A tryptophan near the C terminus, the only one in the chain, marks an edge of this site on a bacterial methylated-DNA--[protein]-cysteine S-methyltransferase. The rest is mainly a helical surface of leucines and lysines, and the binder is a nanobody. All structures and outcomes here are predictions from modelling, and none has been checked by experiment.

Target sequence: MKTNFKEKIYSLTKLIPRGKVATYGQLAKLAGHPKAARAVGVFMKNNPHAPLVPCHRVVASDGSLTGYSGRGGIDKKRQMLKDEGVSFNKEKVDLSTTSWKV

Starting nanobody: QVQLVESGGGLVQPGGSLRLSCVDSRSTISDTFRNWYRQAPGKERELVAALLDSGRTIYADSVKGRFTISRDNAKNTVYLQMRDLKPEDTAVYYCNLLFVTTVPPGPWGQGTQVTVSS

The two are predicted to dock like this:
């Protein structure tokens, strides 16, 4: 295998625009492994390139913030998304307005 | 070393069309994404279109239905066909290869200017 699944996930994550979010399952599907959402979650949690690979823009399918690899954890992830103009409904991202449509 | 050269920009009236070209001086790198970005004065560079290694395409909402990304492997060229151009499409357009090991995204060229005005 010439292409690393983790590398493809990070490359796809780089495509997510500021102010938009993708889900772990969405990235898994785009990478050709639609059942691998949990693995994508692990890649985001262990991202050594935050925020240049913007893992803060990746959320659970219900909009929940499940973790952040950068300093400050989930609170920092929430603040970064708010600074980018992402809307929240209480503790969850409002996917209806901010989902990356691919 | 990657060398991408953009061309095909120009001045066009609203509703017009342009076809941008991006020549990749390296022969086939089949496991990379080929992307078009644009940057208007005073704004951040934004993704316009991506052609994934699978052949799947991704478009910014603002250009869906108007722009088409494609490639011609025989010419090592990626195209951005732009139709129904609007003043808000005015920007310098850049092509780029995206690979995880290039952080930030790989080297940017000079780009090609697209100006849409009446």

Nanobody numbering is sequential rather than by an antibody scheme. Each trial makes changes to the template, the best design so far, and is compared with it.

The first trial mutates serine 54 to aspartate in CDR2, and predicted binding is enhanced. The serine has no lasting contact, whereas the aspartate forms a salt bridge with target Lys8. Pairing with this positive charge probably explains the gain, although neighbouring contacts also shift. Asp54 enters the template.

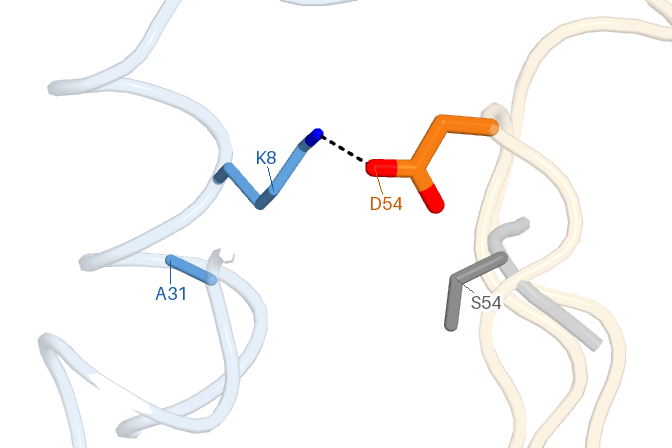
Serine 54 to aspartate near target Lys8 and Ala31, with the old side chain gray, the new one orange and target residues blue. Dashes in these pictures mark polar contacts in a single prediction; the discussion ignores those that don't recur across predictions.

Once isoleucine 58 to leucine is introduced in CDR2, binding is expected to decrease. Isoleucine lies against target Leu30 and Val102, but leucine reaches only Leu30. The two are the same size and branch differently, which suggests that shape matters here. Ile58 stays.

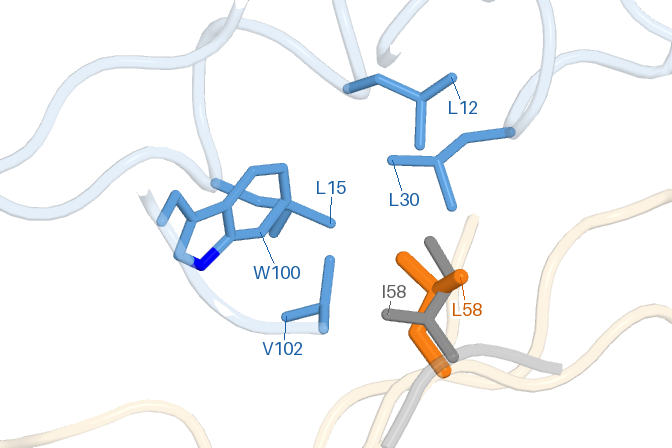
Isoleucine 58 to leucine among target Leu12, Leu15, Leu30, Trp100 and Val102.

What threonine 57 to alanine does to predicted binding is reduce it. Neither side chain at this CDR2 position touches the target consistently, so the contacts offer no explanation. The threonine is kept.

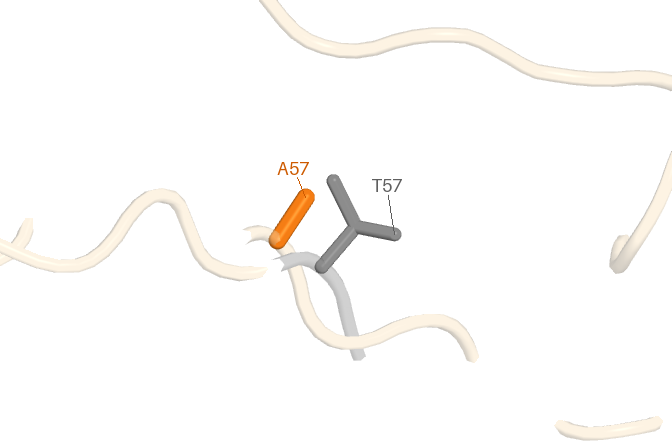
Threonine 57 to alanine, with no target residue near enough to draw.

Our calculations indicate that phenylalanine 33 to arginine in CDR1, together with leucine 52 to tryptophan in CDR2, strongly disfavors complex formation. The variant cannot be placed reliably on the target. In the template, Phe33 rests on target Lys8, Ser11 and Leu12, while Leu52 grazes Lys8, Leu12 and Leu30. A positive charge near the lysine or added bulk could each be responsible. Both changes are dropped.

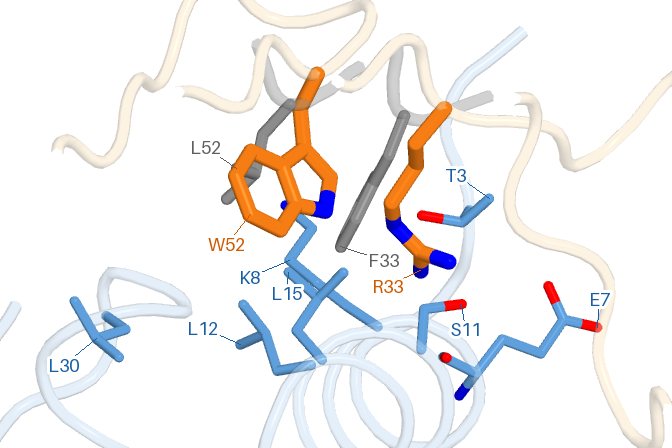
Phenylalanine 33 to arginine and leucine 52 to tryptophan, overlaid on the earlier pose near target Lys8, Ser11, Leu12 and Leu30.

With arginine 56 to tyrosine in CDR2, predicted binding is diminished. The arginine hydrogen-bonds to the backbone of target Leu30 and touches Gly32. Tyrosine instead leans on Leu30 and bonds to the Val102 backbone, while the nanobody's Asp53 loses its hydrogen bond to target Thr3. The new contacts apparently do not make up for the old, and Arg56 remains.

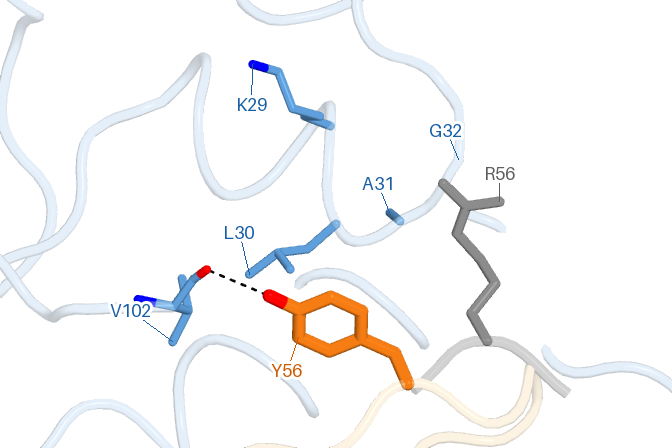
Arginine 56 to tyrosine beside target Leu30, Gly32 and Val102.

Once phenylalanine 33 to leucine is combined with alanine 50 to valine in CDR2, binding is expected to fall sharply. Valine meets target Leu15 more fully than alanine does, but leucine keeps only Ser11 of the ring's partners, giving up Lys8 and Leu12. Reduced coverage of the helix is a plausible cause, though crowding by valine cannot be excluded. Neither is adopted.

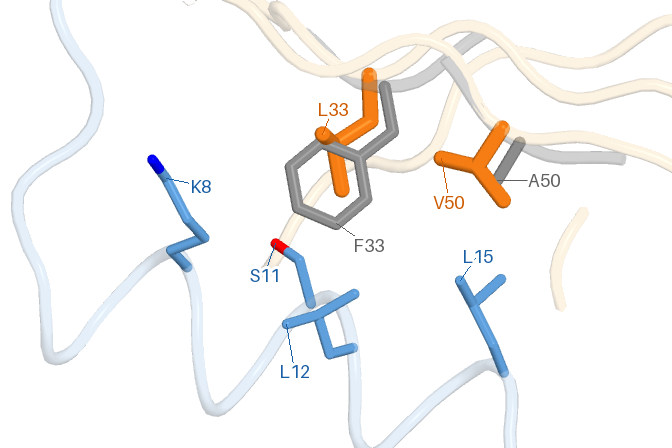
Phenylalanine 33 to leucine and alanine 50 to valine facing target Lys8, Ser11, Leu12 and Leu15.

The effect of aspartate 31 to asparagine in CDR1 is to improve predicted binding. The contact moves from target Met1 to Thr3, and the nanobody's Asp54 now also touches target Lys2. A neutral amide of similar size may settle better against the target's N-terminal segment. Asn31 is carried forward.

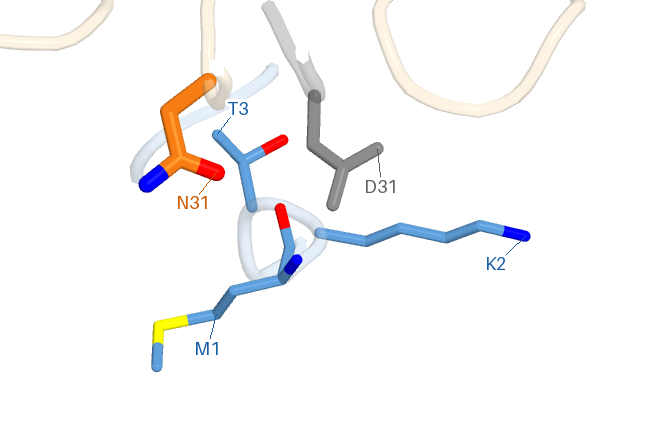
Aspartate 31 to asparagine beside target Met1, Lys2 and Thr3.

In our calculations, isoleucine 58 to phenylalanine with phenylalanine 99 to leucine in CDR3 strongly disfavors the complex. No dependable binding geometry emerges. The template's Phe99 bonds to target Lys14 through its backbone, which leucine could also do. An oversized ring where Ile58 meets target Leu30 and Val102 is therefore the likelier problem, but the pair cannot be separated. The template is unchanged.

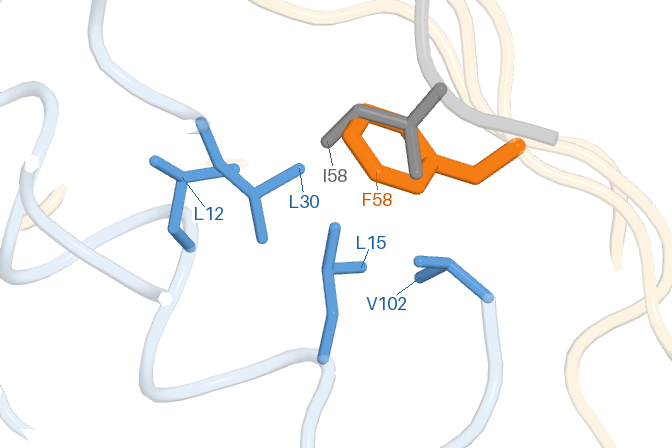
Isoleucine 58 to phenylalanine near target Leu12, Leu15, Leu30 and Val102.

Mutating valine 100 to leucine in CDR3 weakens predicted binding. Valine sits against target Thr3 and Glu7, and the longer leucine retains only Thr3, suggesting that a compact side chain fits better. The nanobody's Asp53 gains a salt bridge to target Lys8, but Val100 still makes the better design and stays.

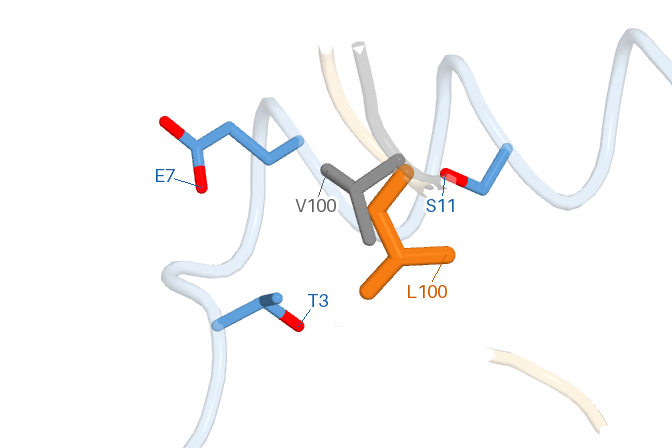
Valine 100 to leucine near target Thr3, Glu7 and Ser11.

With leucine 52 to proline and phenylalanine 99 to leucine together, binding is expected to decline. Position 99 keeps its backbone hydrogen bond to target Lys14. Proline touches target Lys8 but gives up Leu12, the nanobody's Asn31 and Asp53 lose their links to target Thr3, and its Arg56 comes close to the like-charged Lys8. Proline may reshape CDR2, though neither change is tested alone. Both are discarded.

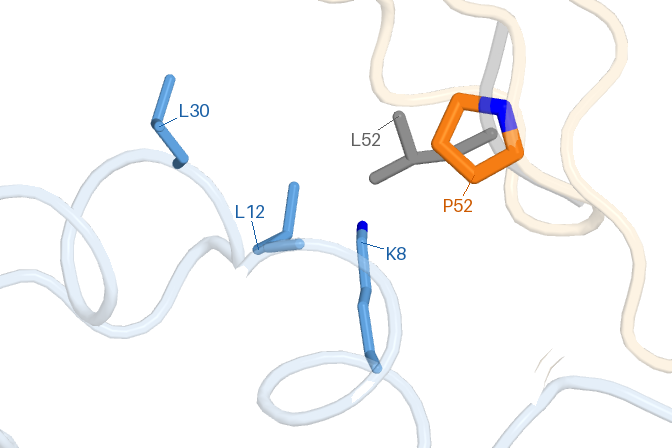
Leucine 52 to proline near target Lys8, Leu12 and Leu30.

What arginine 56 to glutamine plus valine 100 to isoleucine does to modelled binding is lower it. Glutamine preserves the hydrogen bond to the target's Leu30 backbone but loses arginine's contacts with Ala31 and Gly32. Isoleucine keeps valine's partners, target Thr3 and Glu7, and adds a backbone bond to Ser11. The shorter reach at position 56 may be the cost, but either change could contribute, and neither is kept.

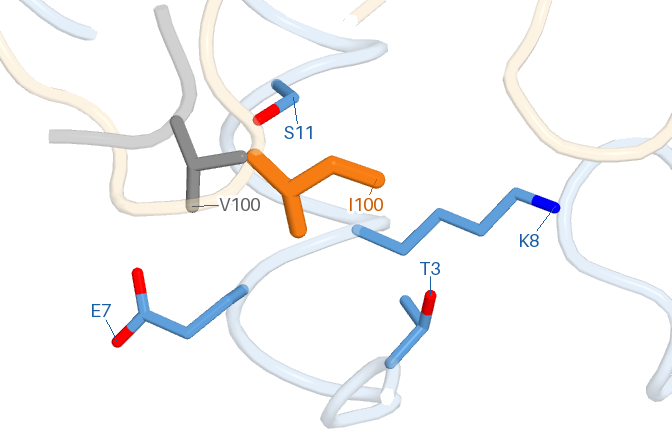
Valine 100 to isoleucine beside target Thr3, Glu7, Lys8 and Ser11.

Our calculations indicate that isoleucine 58 to leucine, now on the template containing Asn31, strongly disfavors binding. Leucine touches target Trp100 but leaves both Leu30 and Val102. This again suggests that isoleucine's branching close to the backbone suits the spot, and Ile58 is retained.

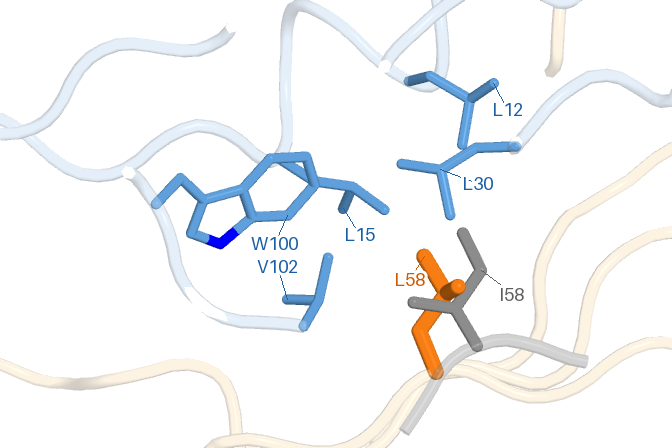
Isoleucine 58 to leucine with target Leu30, Trp100 and Val102 nearby.

For the isoleucine 58 to methionine mutant, predicted binding is greatly diminished. Methionine keeps target Leu30 and Val102 and adds Trp100, so its own contacts do not explain the loss. Elsewhere, the nanobody's Asn31 leaves target Thr3 and its Arg56 approaches the positive Lys8. As with leucine, a different shape may unsettle the wider interface. The change is dropped.

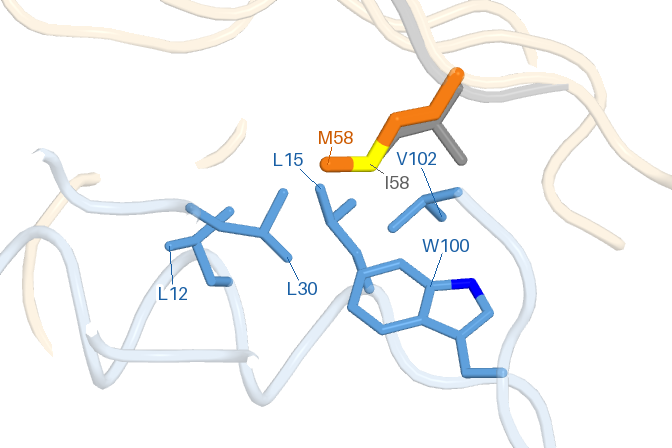
Isoleucine 58 to methionine near target Leu30, Trp100 and Val102, with the old binder overlaid on the new pose.

Once aspartate 54 becomes leucine, binding is expected to drop steeply. The aspartate touches target Lys2 and pairs with Lys8, while the uncharged leucine finds no stable partner. The nanobody's Asp53 picks up a salt bridge to Lys8, apparently without compensating. Like the earlier comparison with serine, this argues for a negative charge at position 54, and Asp54 stays.

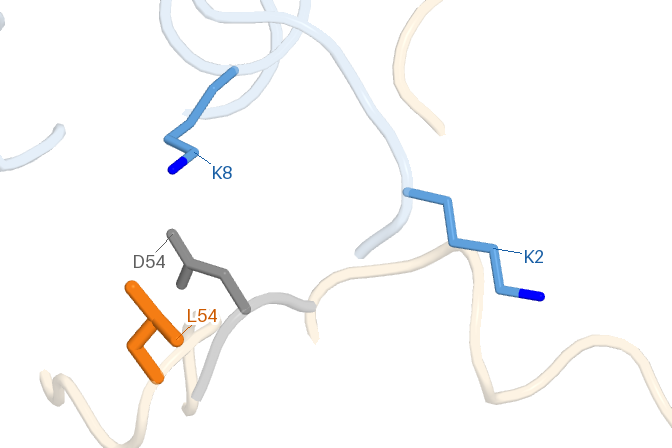
Aspartate 54 to leucine beside target Lys2 and Lys8.

What threonine 32 to valine in CDR1 and proline 104 to glycine in CDR3 jointly do to predicted binding is improve it. Neither position holds a contact before or after. Elsewhere, the nanobody's Asp53 pairs with target Lys8, its Thr102 backbone bonds to Lys14 and its Val103 meets His49, while some contacts with target Thr3 and Lys8 lapse. The loops may adjust indirectly, and neither change can be credited alone. Both join the template.

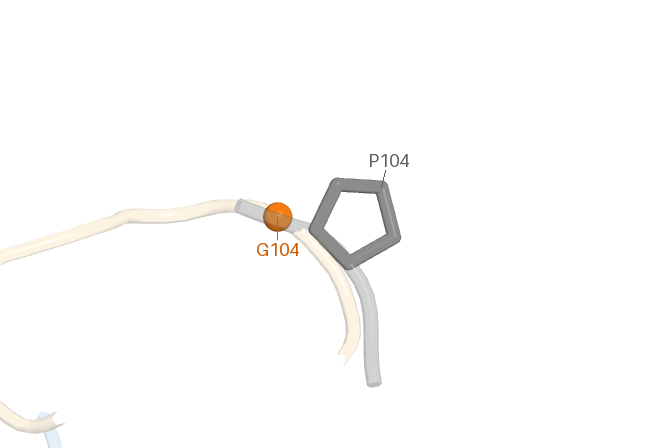
Proline 104 to glycine, with no target residue within drawing range.

Our calculations indicate that threonine 102 to arginine in CDR3 is roughly neutral toward complex formation. Both residues bond to target Lys14 through the backbone, which probably explains why the side chain matters little. Thr102 remains.

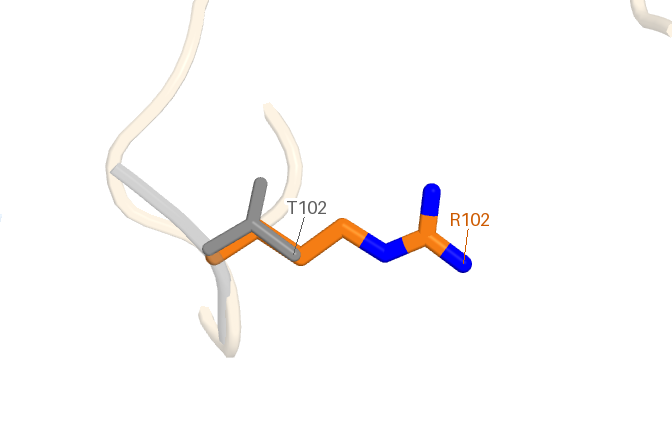
Threonine 102 to arginine, with no target residue close enough to show.

The best design overall carries aspartate 31 to asparagine, threonine 32 to valine, serine 54 to aspartate and proline 104 to glycine. It is predicted to bind far better than the starting nanobody, and its interface is modelled with confidence.

Final nanobody: QVQLVESGGGLVQPGGSLRLSCVDSRSTISNVFRNWYRQAPGKERELVAALLDDGRTIYADSVKGRFTISRDNAKNTVYLQMRDLKPEDTAVYYCNLLFVTTVGPGPWGQGTQVTVSS

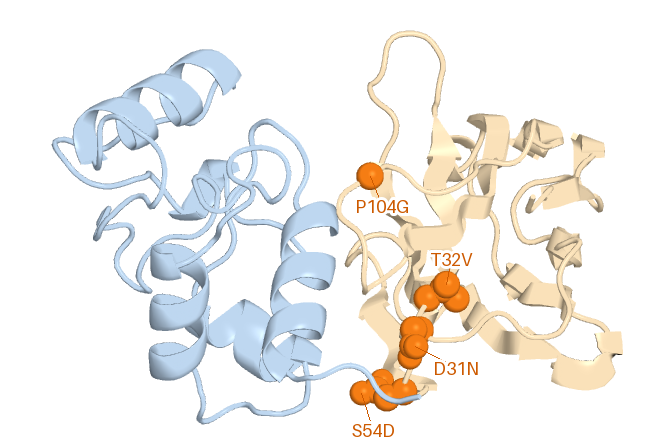
The final complex, with the target pale blue, the binder pale orange and side chains that differ from the start as orange spheres.

Against this target, the predictions favor negative charge facing Lys8, supplied by the nanobody's Asp54 alongside Asp53, and a neutral amide at position 31 beside target Thr3. They favor keeping hydrophobic cover on the target helix from Lys8 to Leu15, provided by Phe33 and Leu98, although Phe33 is varied only in paired changes and Leu98 not at all. The best-supported side chains around this core are isoleucine at 58 against target Leu30 and Val102, a long arginine at 56 reaching Ala31 and Gly32, and a compact valine at 100 against Thr3 and Glu7. Position 102 works through its backbone and accepts threonine or arginine.

The models disfavor losing the acid at 54, replacing Ile58 even with similar hydrophobic residues, and putting tyrosine at 56 or leucine at 100. They also advise attention to positions without direct contacts, favoring Thr57 and the pairing of Val32 with Gly104.